The target was a bacterial HicB-like antitoxin of toxin-antitoxin system domain-containing protein.

Target sequence: MSKLQYPFNISVLPPEEGGGYLIEFPDLPGCISDGETIDEAIANGKDALFCWIETSKQYGDEVPQPRSINNASCNAQ

Starting nanobody, numbered sequentially along the chain: QVQLQESGGGLVQAGGSLRLSCAVSGIIFTKAQLYWYRQAPGKQRELVAIILPLNYARYADSAKGRFTISRDNTKNTVYLQMDNLKPEDTAVYYCNANKKTSNYWGQGTQVTVSS

Computed backbone of the complex, before any changes:
């Protein structure tokens, strides 16, 4: 569903872990990426999301649905 | 053309160690997101470890504390150090690289752990 969006988290990585920003998608185990800026992390995260979904479809795995709109992490808890 | 070539597999006794290597060519290695997957006979392919372009690493629960992913940007090679191997680690191990939305796979290397 191209209209569905997966919530994501962005966090800062300390220098000993490579620095920069980590993006991760909690609904999609192992779907993560990084970037030197927040904008790069988001762009790389979108690419990683595309590849994660393609890999899951190729190997017959069910792609998890995003959480409901009421559970969107970027606006509320 | 993009090529990923795994090596370092083989037969090892339980409790032993192996280091897998994956030589990568045809992409900018330092910007690649790199993975190790494995697939045992009759099972789904599963993620083992990820190393991100800025060197952050993440592991599946089955690999934590025993396996270490690393990369050498001067050799365009990603490694999986596997310690304290168990028979349930027996599988074909695959190297995988993402660049943008392109997804590349190696041919796999067999790891067999005898009890």
């Amino acid at each position: 569903m191209s209209k569905l969006q997966y919530p994501f988290n962005i966090s800062v990585l300390p220098p000993e872990e490579g620095g920069g920003y980590l993006i991760e998608f909690p609904d999609l185990p192992g779907c993560i990426s990084d970037g030197e800026t927040i904008d790069e992390a988001i762009a790389n995260g979108k690419d990683a999301l595309f590849c994660w979904i393609e890999t899951s479809k190729q190997y017959g795995d069910e792609v998890p649905q995003p959480r409901s709109i009421n559970n969107a992490s970027c606006n509320a808890q | 053309q993009v090529q990923l070539q795994e090596s370092g597999g083989g037969l090892v006794q339980a409790g032993g160690s192996l280091r897998l290597s994956c030589a990568v060519s045809g992409i900018i290695f330092t910007k690649a997101q790199l993975y190790w997957y494995r697939q045992a006979p009759g099972k789904q392919r599963e993620l083992v470890a990820i190393i991100l372009p800025l060197n952050y690493a993440r592991y599946a629960d089955s690999a934590k504390g025993r396996f270490t992913i690393s990369r050498d940007n001067t050799k365009n090679t990603v490694y999986l150090q596997m310690d304290n191997l168990k028979p349930e680690d027996t599988a074909v191990y695959y190297c995988n690289a993402n660049k943008k939305t392109s997804n590349y796979w190696g041919q796999g290397t067999q790891v067999t752990v005898s009890s």

All structures and binding outcomes described here were computed, not measured.

The first step, P53V+R58L+T101M, altered three binder residues: Pro53 grazed target Asp34, Arg58 paired with target Glu24 and touched Ile32, and Thr101 rested on target Asp47 and Phe50. Computed binding stayed about level, and the start remained the working design. New backbone hydrogen bonds to target Asp34 and Asp47 may have offset the lost salt bridge and reduced packing by binder Ile50 and Tyr56.

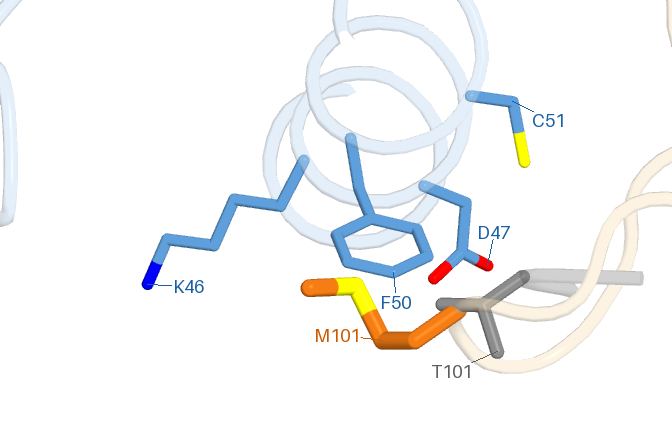
T101M is shown near target Asp47 and Phe50, with the old side chain gray, the new one orange and target residues blue. In every panel, a dashed line is a polar contact in that particular model; a bond that most other predictions lack is treated as absent in the text.

I50H+L52K+L54K replaced three aliphatic CDR2 residues that covered target Gly30 and the stretch from Ile32 to Glu36. The calculation strongly disfavored the change. No reliable pose emerged, possibly because polar and charged groups are costly to bury against this surface.

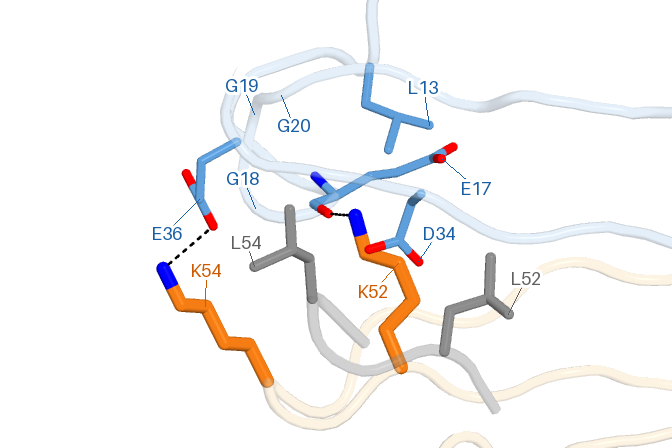
L52K and L54K are shown with target Glu17, Asp34 and Glu36.

In I50K+P53H+T101N, the outgoing isoleucine touched target Gly30 and Ile32, the proline grazed Asp34, and the threonine met Asp47 and Phe50. Computed binding went down. Binder Lys50 and His53 both bonded to target Asp34, but the pose shifted, separating binder Gln33 from target Ile32 and breaking the salt bridge to target Glu24. These losses probably outweighed the gains.

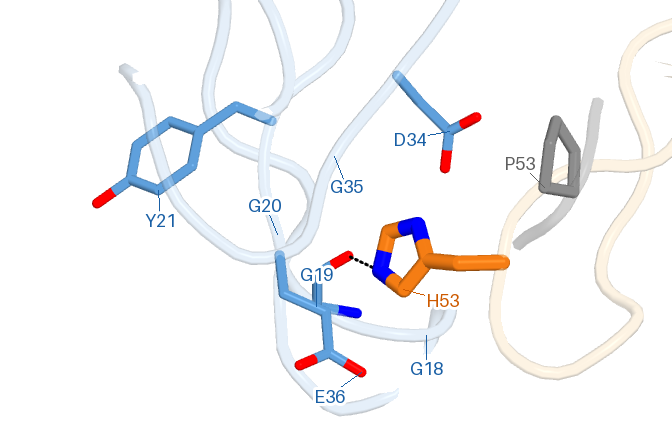
P53H appears beside target Gly19, Asp34 and Glu36.

K100H changed a CDR3 lysine that only brushed target Asp47 and Cys51. The mutation was expected to help and entered the working design. Binder His100 formed a hydrogen bond to target Asp47, perhaps because its shorter, less flexible side chain was easier to position against the helix.

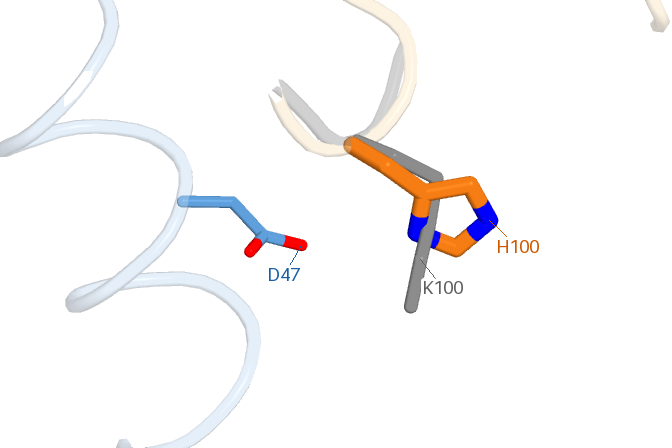
K100H is drawn with target Asp47.

I50N replaced the binder isoleucine lying against target Gly30 and Ile32. Computed binding fell sharply. The nanobody could no longer be placed with confidence, suggesting that a polar amide was a poor substitute for hydrocarbon on this nonpolar patch.

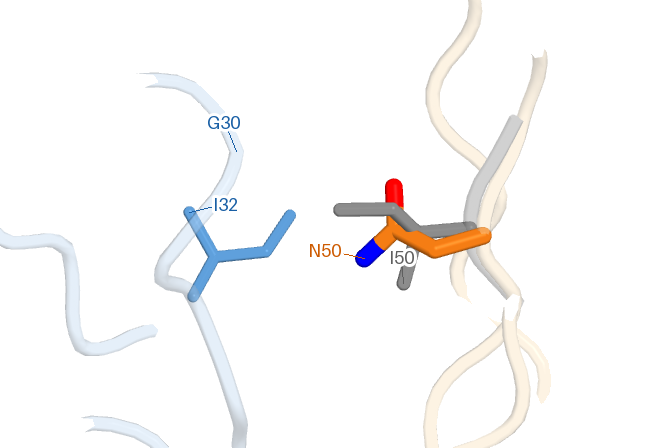
I50N is shown against target Gly30 and Ile32.

H100G+N103S exchanged two CDR3 side chains that hydrogen-bonded to target Asp47 and Thr55, respectively. The calculation showed no clear preference, so the working design stood. Both bonds disappeared, as did packing between binder Tyr37 and target Thr55; the contacts did not explain why this cost so little.

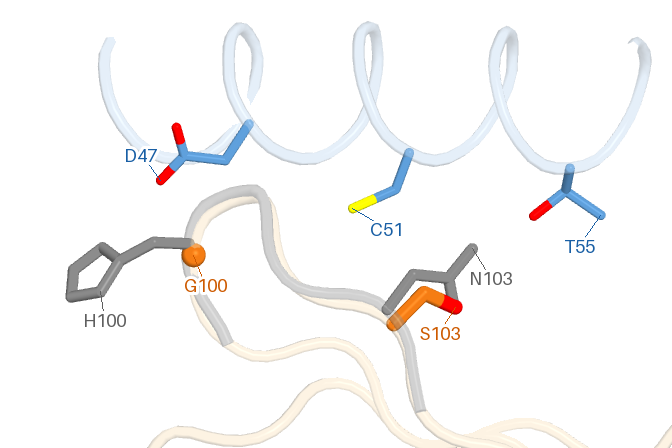
H100G+N103S appears with target Asp47, Cys51 and Thr55.

N98Q+N103Q lengthened two binder amides, the first touching target Cys51 and the second bonded to Thr55. Computed binding went up, and both mutations were carried forward. Each residue kept its contact, and binder Gln103 also lay against target Cys51 and hydrogen-bonded to its backbone, although binder His100 lost its bond to target Asp47. Extra reach plausibly suited the helix, but neither mutation was tested alone.

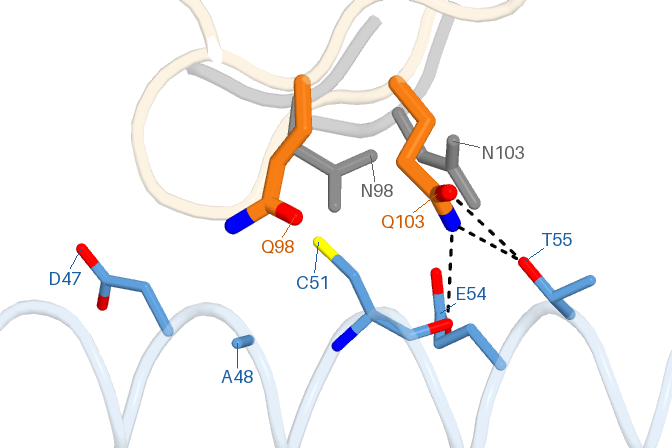
N98Q+N103Q is drawn beside target Cys51 and Thr55.

The next step, I50N+Q98K+Q103H, changed the isoleucine on target Gly30 and Ile32 together with the glutamines engaging target Cys51 and Thr55. It was expected to hurt substantially. The nanobody adopted a different pose, with its Asn50 bonded to target Tyr59 and its Lys98 paired with target Asp47. I50N had been damaging alone and may have been enough to cause the decline.

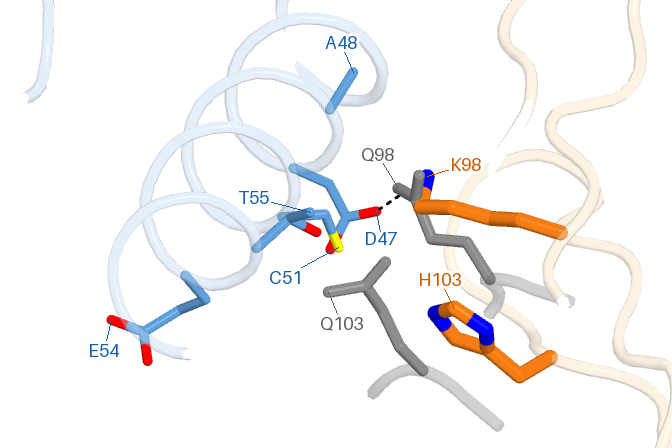
Q98K and Q103H are shown near target Asp47, Cys51 and Thr55.

I50L+Y56G altered the same isoleucine and removed a binder ring that contacted target Leu13, Glu17, Leu22 and Ile32. The pair was disfavored by the calculation. Binder Leu50 touched only target Ile32, and binder Gly56 scarcely reached target Glu17. The salt bridge to target Glu24 and the contact between binder Trp105 and target Tyr59 also vanished, making widespread loss of contact a likely cause.

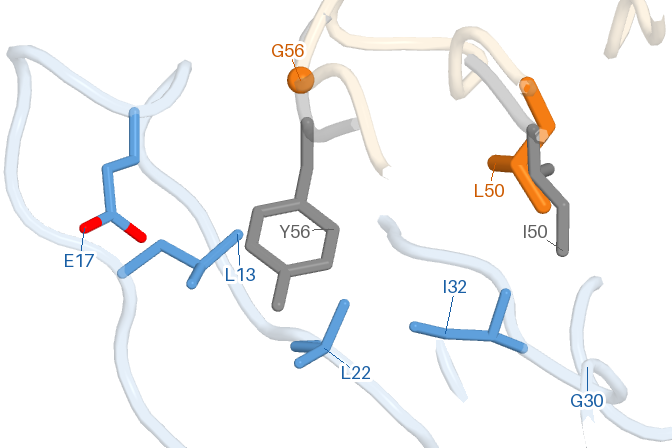
I50L+Y56G appears with target Leu13, Glu17, Leu22, Gly30 and Ile32.

N55H+T101P replaced an asparagine that skimmed target Glu17 and Asp34, and the threonine on target Asp47 and Phe50. A large drop in computed binding followed. Binder His55 remained peripheral and Pro101 only grazed target Phe50, although binder His100 gained contact with target Asp47. Proline may have constrained CDR3 unfavorably, but its effect was not isolated.

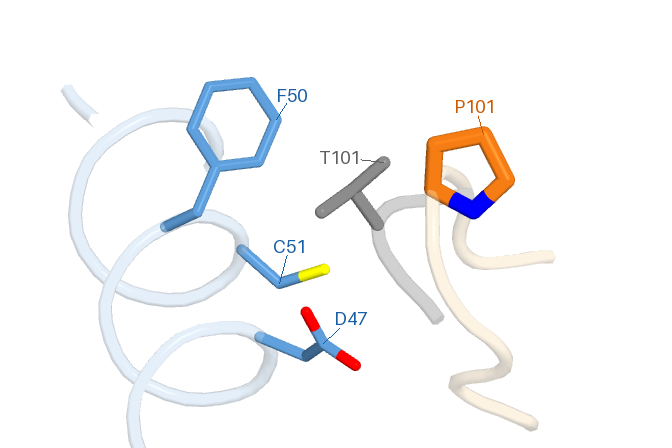
T101P is drawn with target Asp47, Phe50 and Cys51.

L52K+Y56F changed the leucine spanning target Ile32, Ser33 and Asp34, and the tyrosine against target Leu13, Glu17, Leu22 and Ile32. This step was heavily disfavored by the calculation. No dependable pose was found. Since phenylalanine preserves the ring, burying a lysine seemed the likelier problem, though loss of the hydroxyl could have contributed.

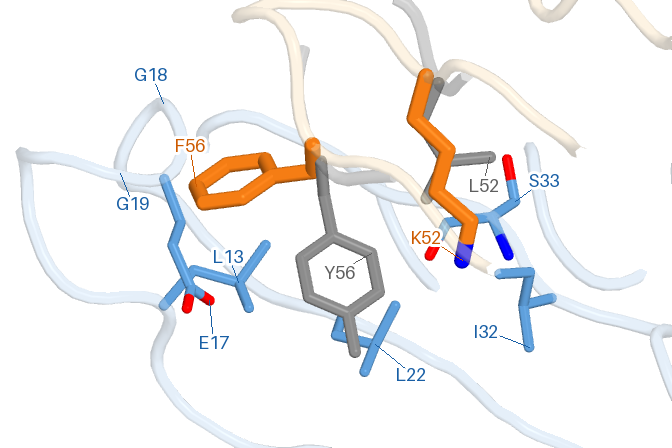
L52K+Y56F is laid onto the earlier design's pose near target Leu13, Glu17, Leu22 and Ile32.

Q33R replaced a CDR1 glutamine that hydrogen-bonded to target Ser33 and the backbone of Ile32. Computed binding was essentially unchanged, and the mutation was not kept. Binder Arg33 rested against target Ala48 instead, apparently an even trade for the lost bonds.

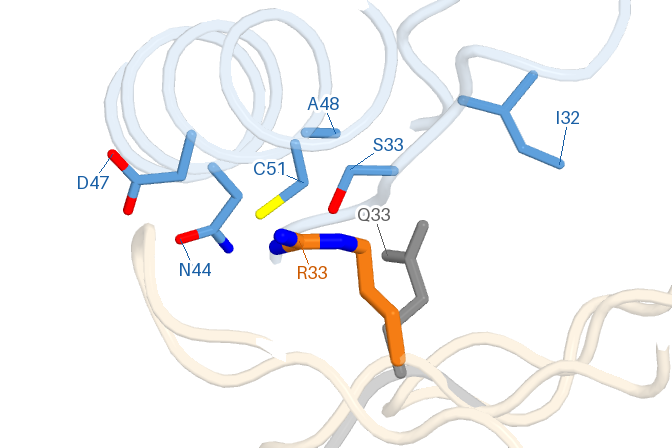
Q33R is shown beside target Ile32, Ser33 and Ala48.

T101W enlarged the binder residue touching target Asp47 and Phe50. The mutation was expected to hurt. Tryptophan retained both contacts, reached target Lys46 and bonded to Asp47 through its own backbone, so the contacts did not account for the result. Its bulk may have been awkward to accommodate.

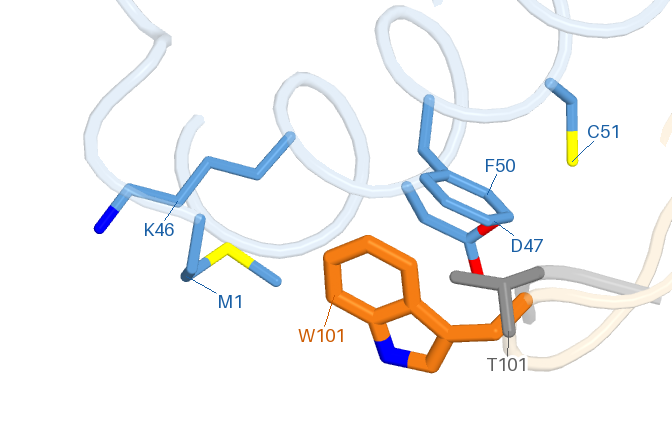
T101W appears near target Lys46, Asp47 and Phe50.

Q33R+N55G+K99L changed the glutamine bonded to target Ile32 and Ser33, the asparagine skimming target Glu17 and Asp34, and a lysine with no persistent target contact. The calculation favored the combination, which became the working design. Binder Arg33 touched target Ser33 and Ala48, while binder Gly55 stayed peripheral and Leu99 found no steady partner. A backbone-to-backbone hydrogen bond appeared between binder Tyr56 and target Glu17, perhaps permitted by the flexible neighboring glycine. Q33R alone had been neutral, suggesting that at least one of the other mutations was needed.

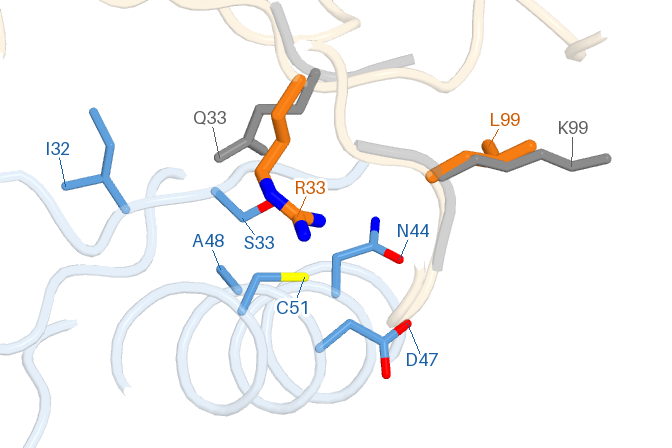
Q33R and K99L are drawn with target Ser33, Asp47 and Ala48.

R33K+P53F exchanged the arginine on target Ser33 and Ala48 and the proline grazing target Asp34. Computed binding went down steeply. Binder Lys33 bonded to the backbone of target Ile32, and binder Phe53 engaged target Asp34 and Asn44. However, binder Ile50 lost target Gly30, binder Tyr56 lost target Ile32, and binder Gln103 lost its bond to target Cys51, suggesting that local gains disturbed the wider fit.

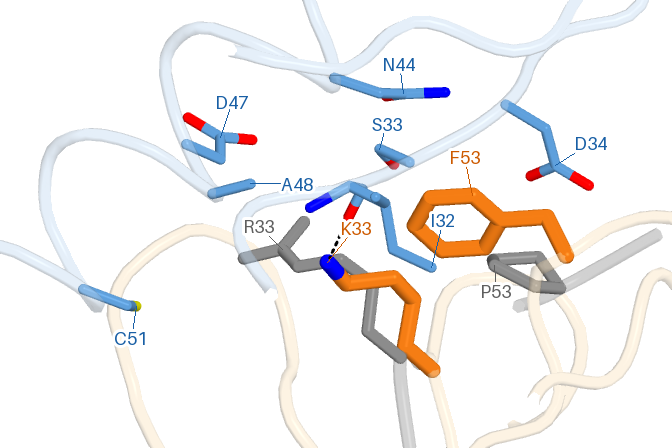
R33K+P53F is shown near target Ile32, Ser33, Asp34 and Asn44.

I50L alone moved a methyl branch in the binder side chain contacting target Gly30 and Ile32. The calculation strongly disfavored it. As in the earlier leucine variant, contact with target Ile32 survived, but Gly30 was released and binder Trp105 no longer rested on target Tyr59. Shape therefore appeared to matter here as well as hydrophobicity.

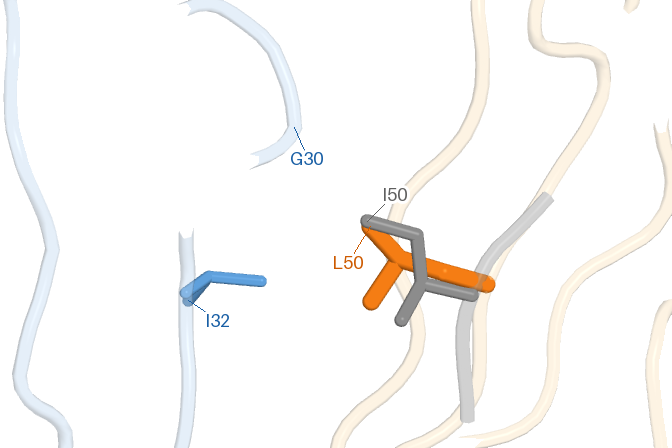
I50L appears beside target Gly30 and Ile32.

The best design carried Q33R+N55G+N98Q+K99L+K100H+N103Q. Its interface was confidently predicted, and its computed binding was far better than that of the start.

Final sequence: QVQLQESGGGLVQAGGSLRLSCAVSGIIFTKARLYWYRQAPGKQRELVAIILPLGYARYADSAKGRFTISRDNTKNTVYLQMDNLKPEDTAVYYCNAQLHTSQYWGQGTQVTVSS

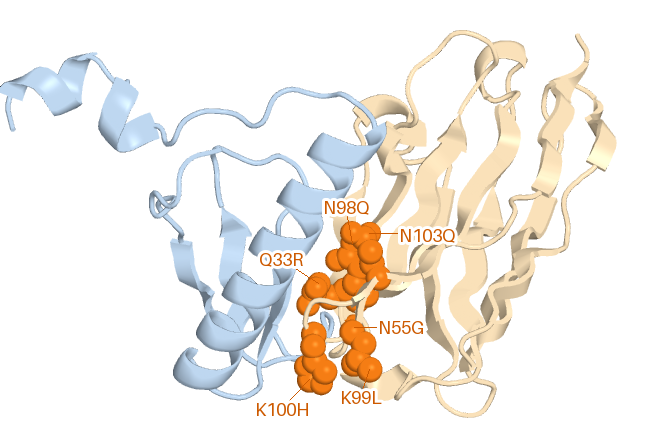
The final complex is shown with the target pale blue, the binder pale orange and side chains differing from the start as orange spheres.

Overall, the predictions favored a closely fitted, largely hydrophobic CDR2 over the target strand from Ile32 to Gly35. On the binder, this meant isoleucine at 50, leucines at 52 and 54, and tyrosine at 56, with Arg58 pairing with target Glu24. Along the target helix, they favored binder glutamines at 98 and 103 against target Cys51 and Thr55, and retained binder Thr101 against target Asp47 and Phe50. Framework residues Gln44, Arg45 and Trp105 engaged target Tyr59 and Asp61. Binder His100 was favored when introduced, whereas Arg33, Gly55 and Leu99 showed a predicted benefit only as a set.

The predictions argued against replacing binder Ile50, even with leucine, and against tryptophan at 101. They also disfavored combinations that put lysine in place of the CDR2 leucines, an aromatic ring at 53, glycine at 56 or proline at 101. They preferred adjustments around an intact hydrophobic core to extra contacts gained at its expense.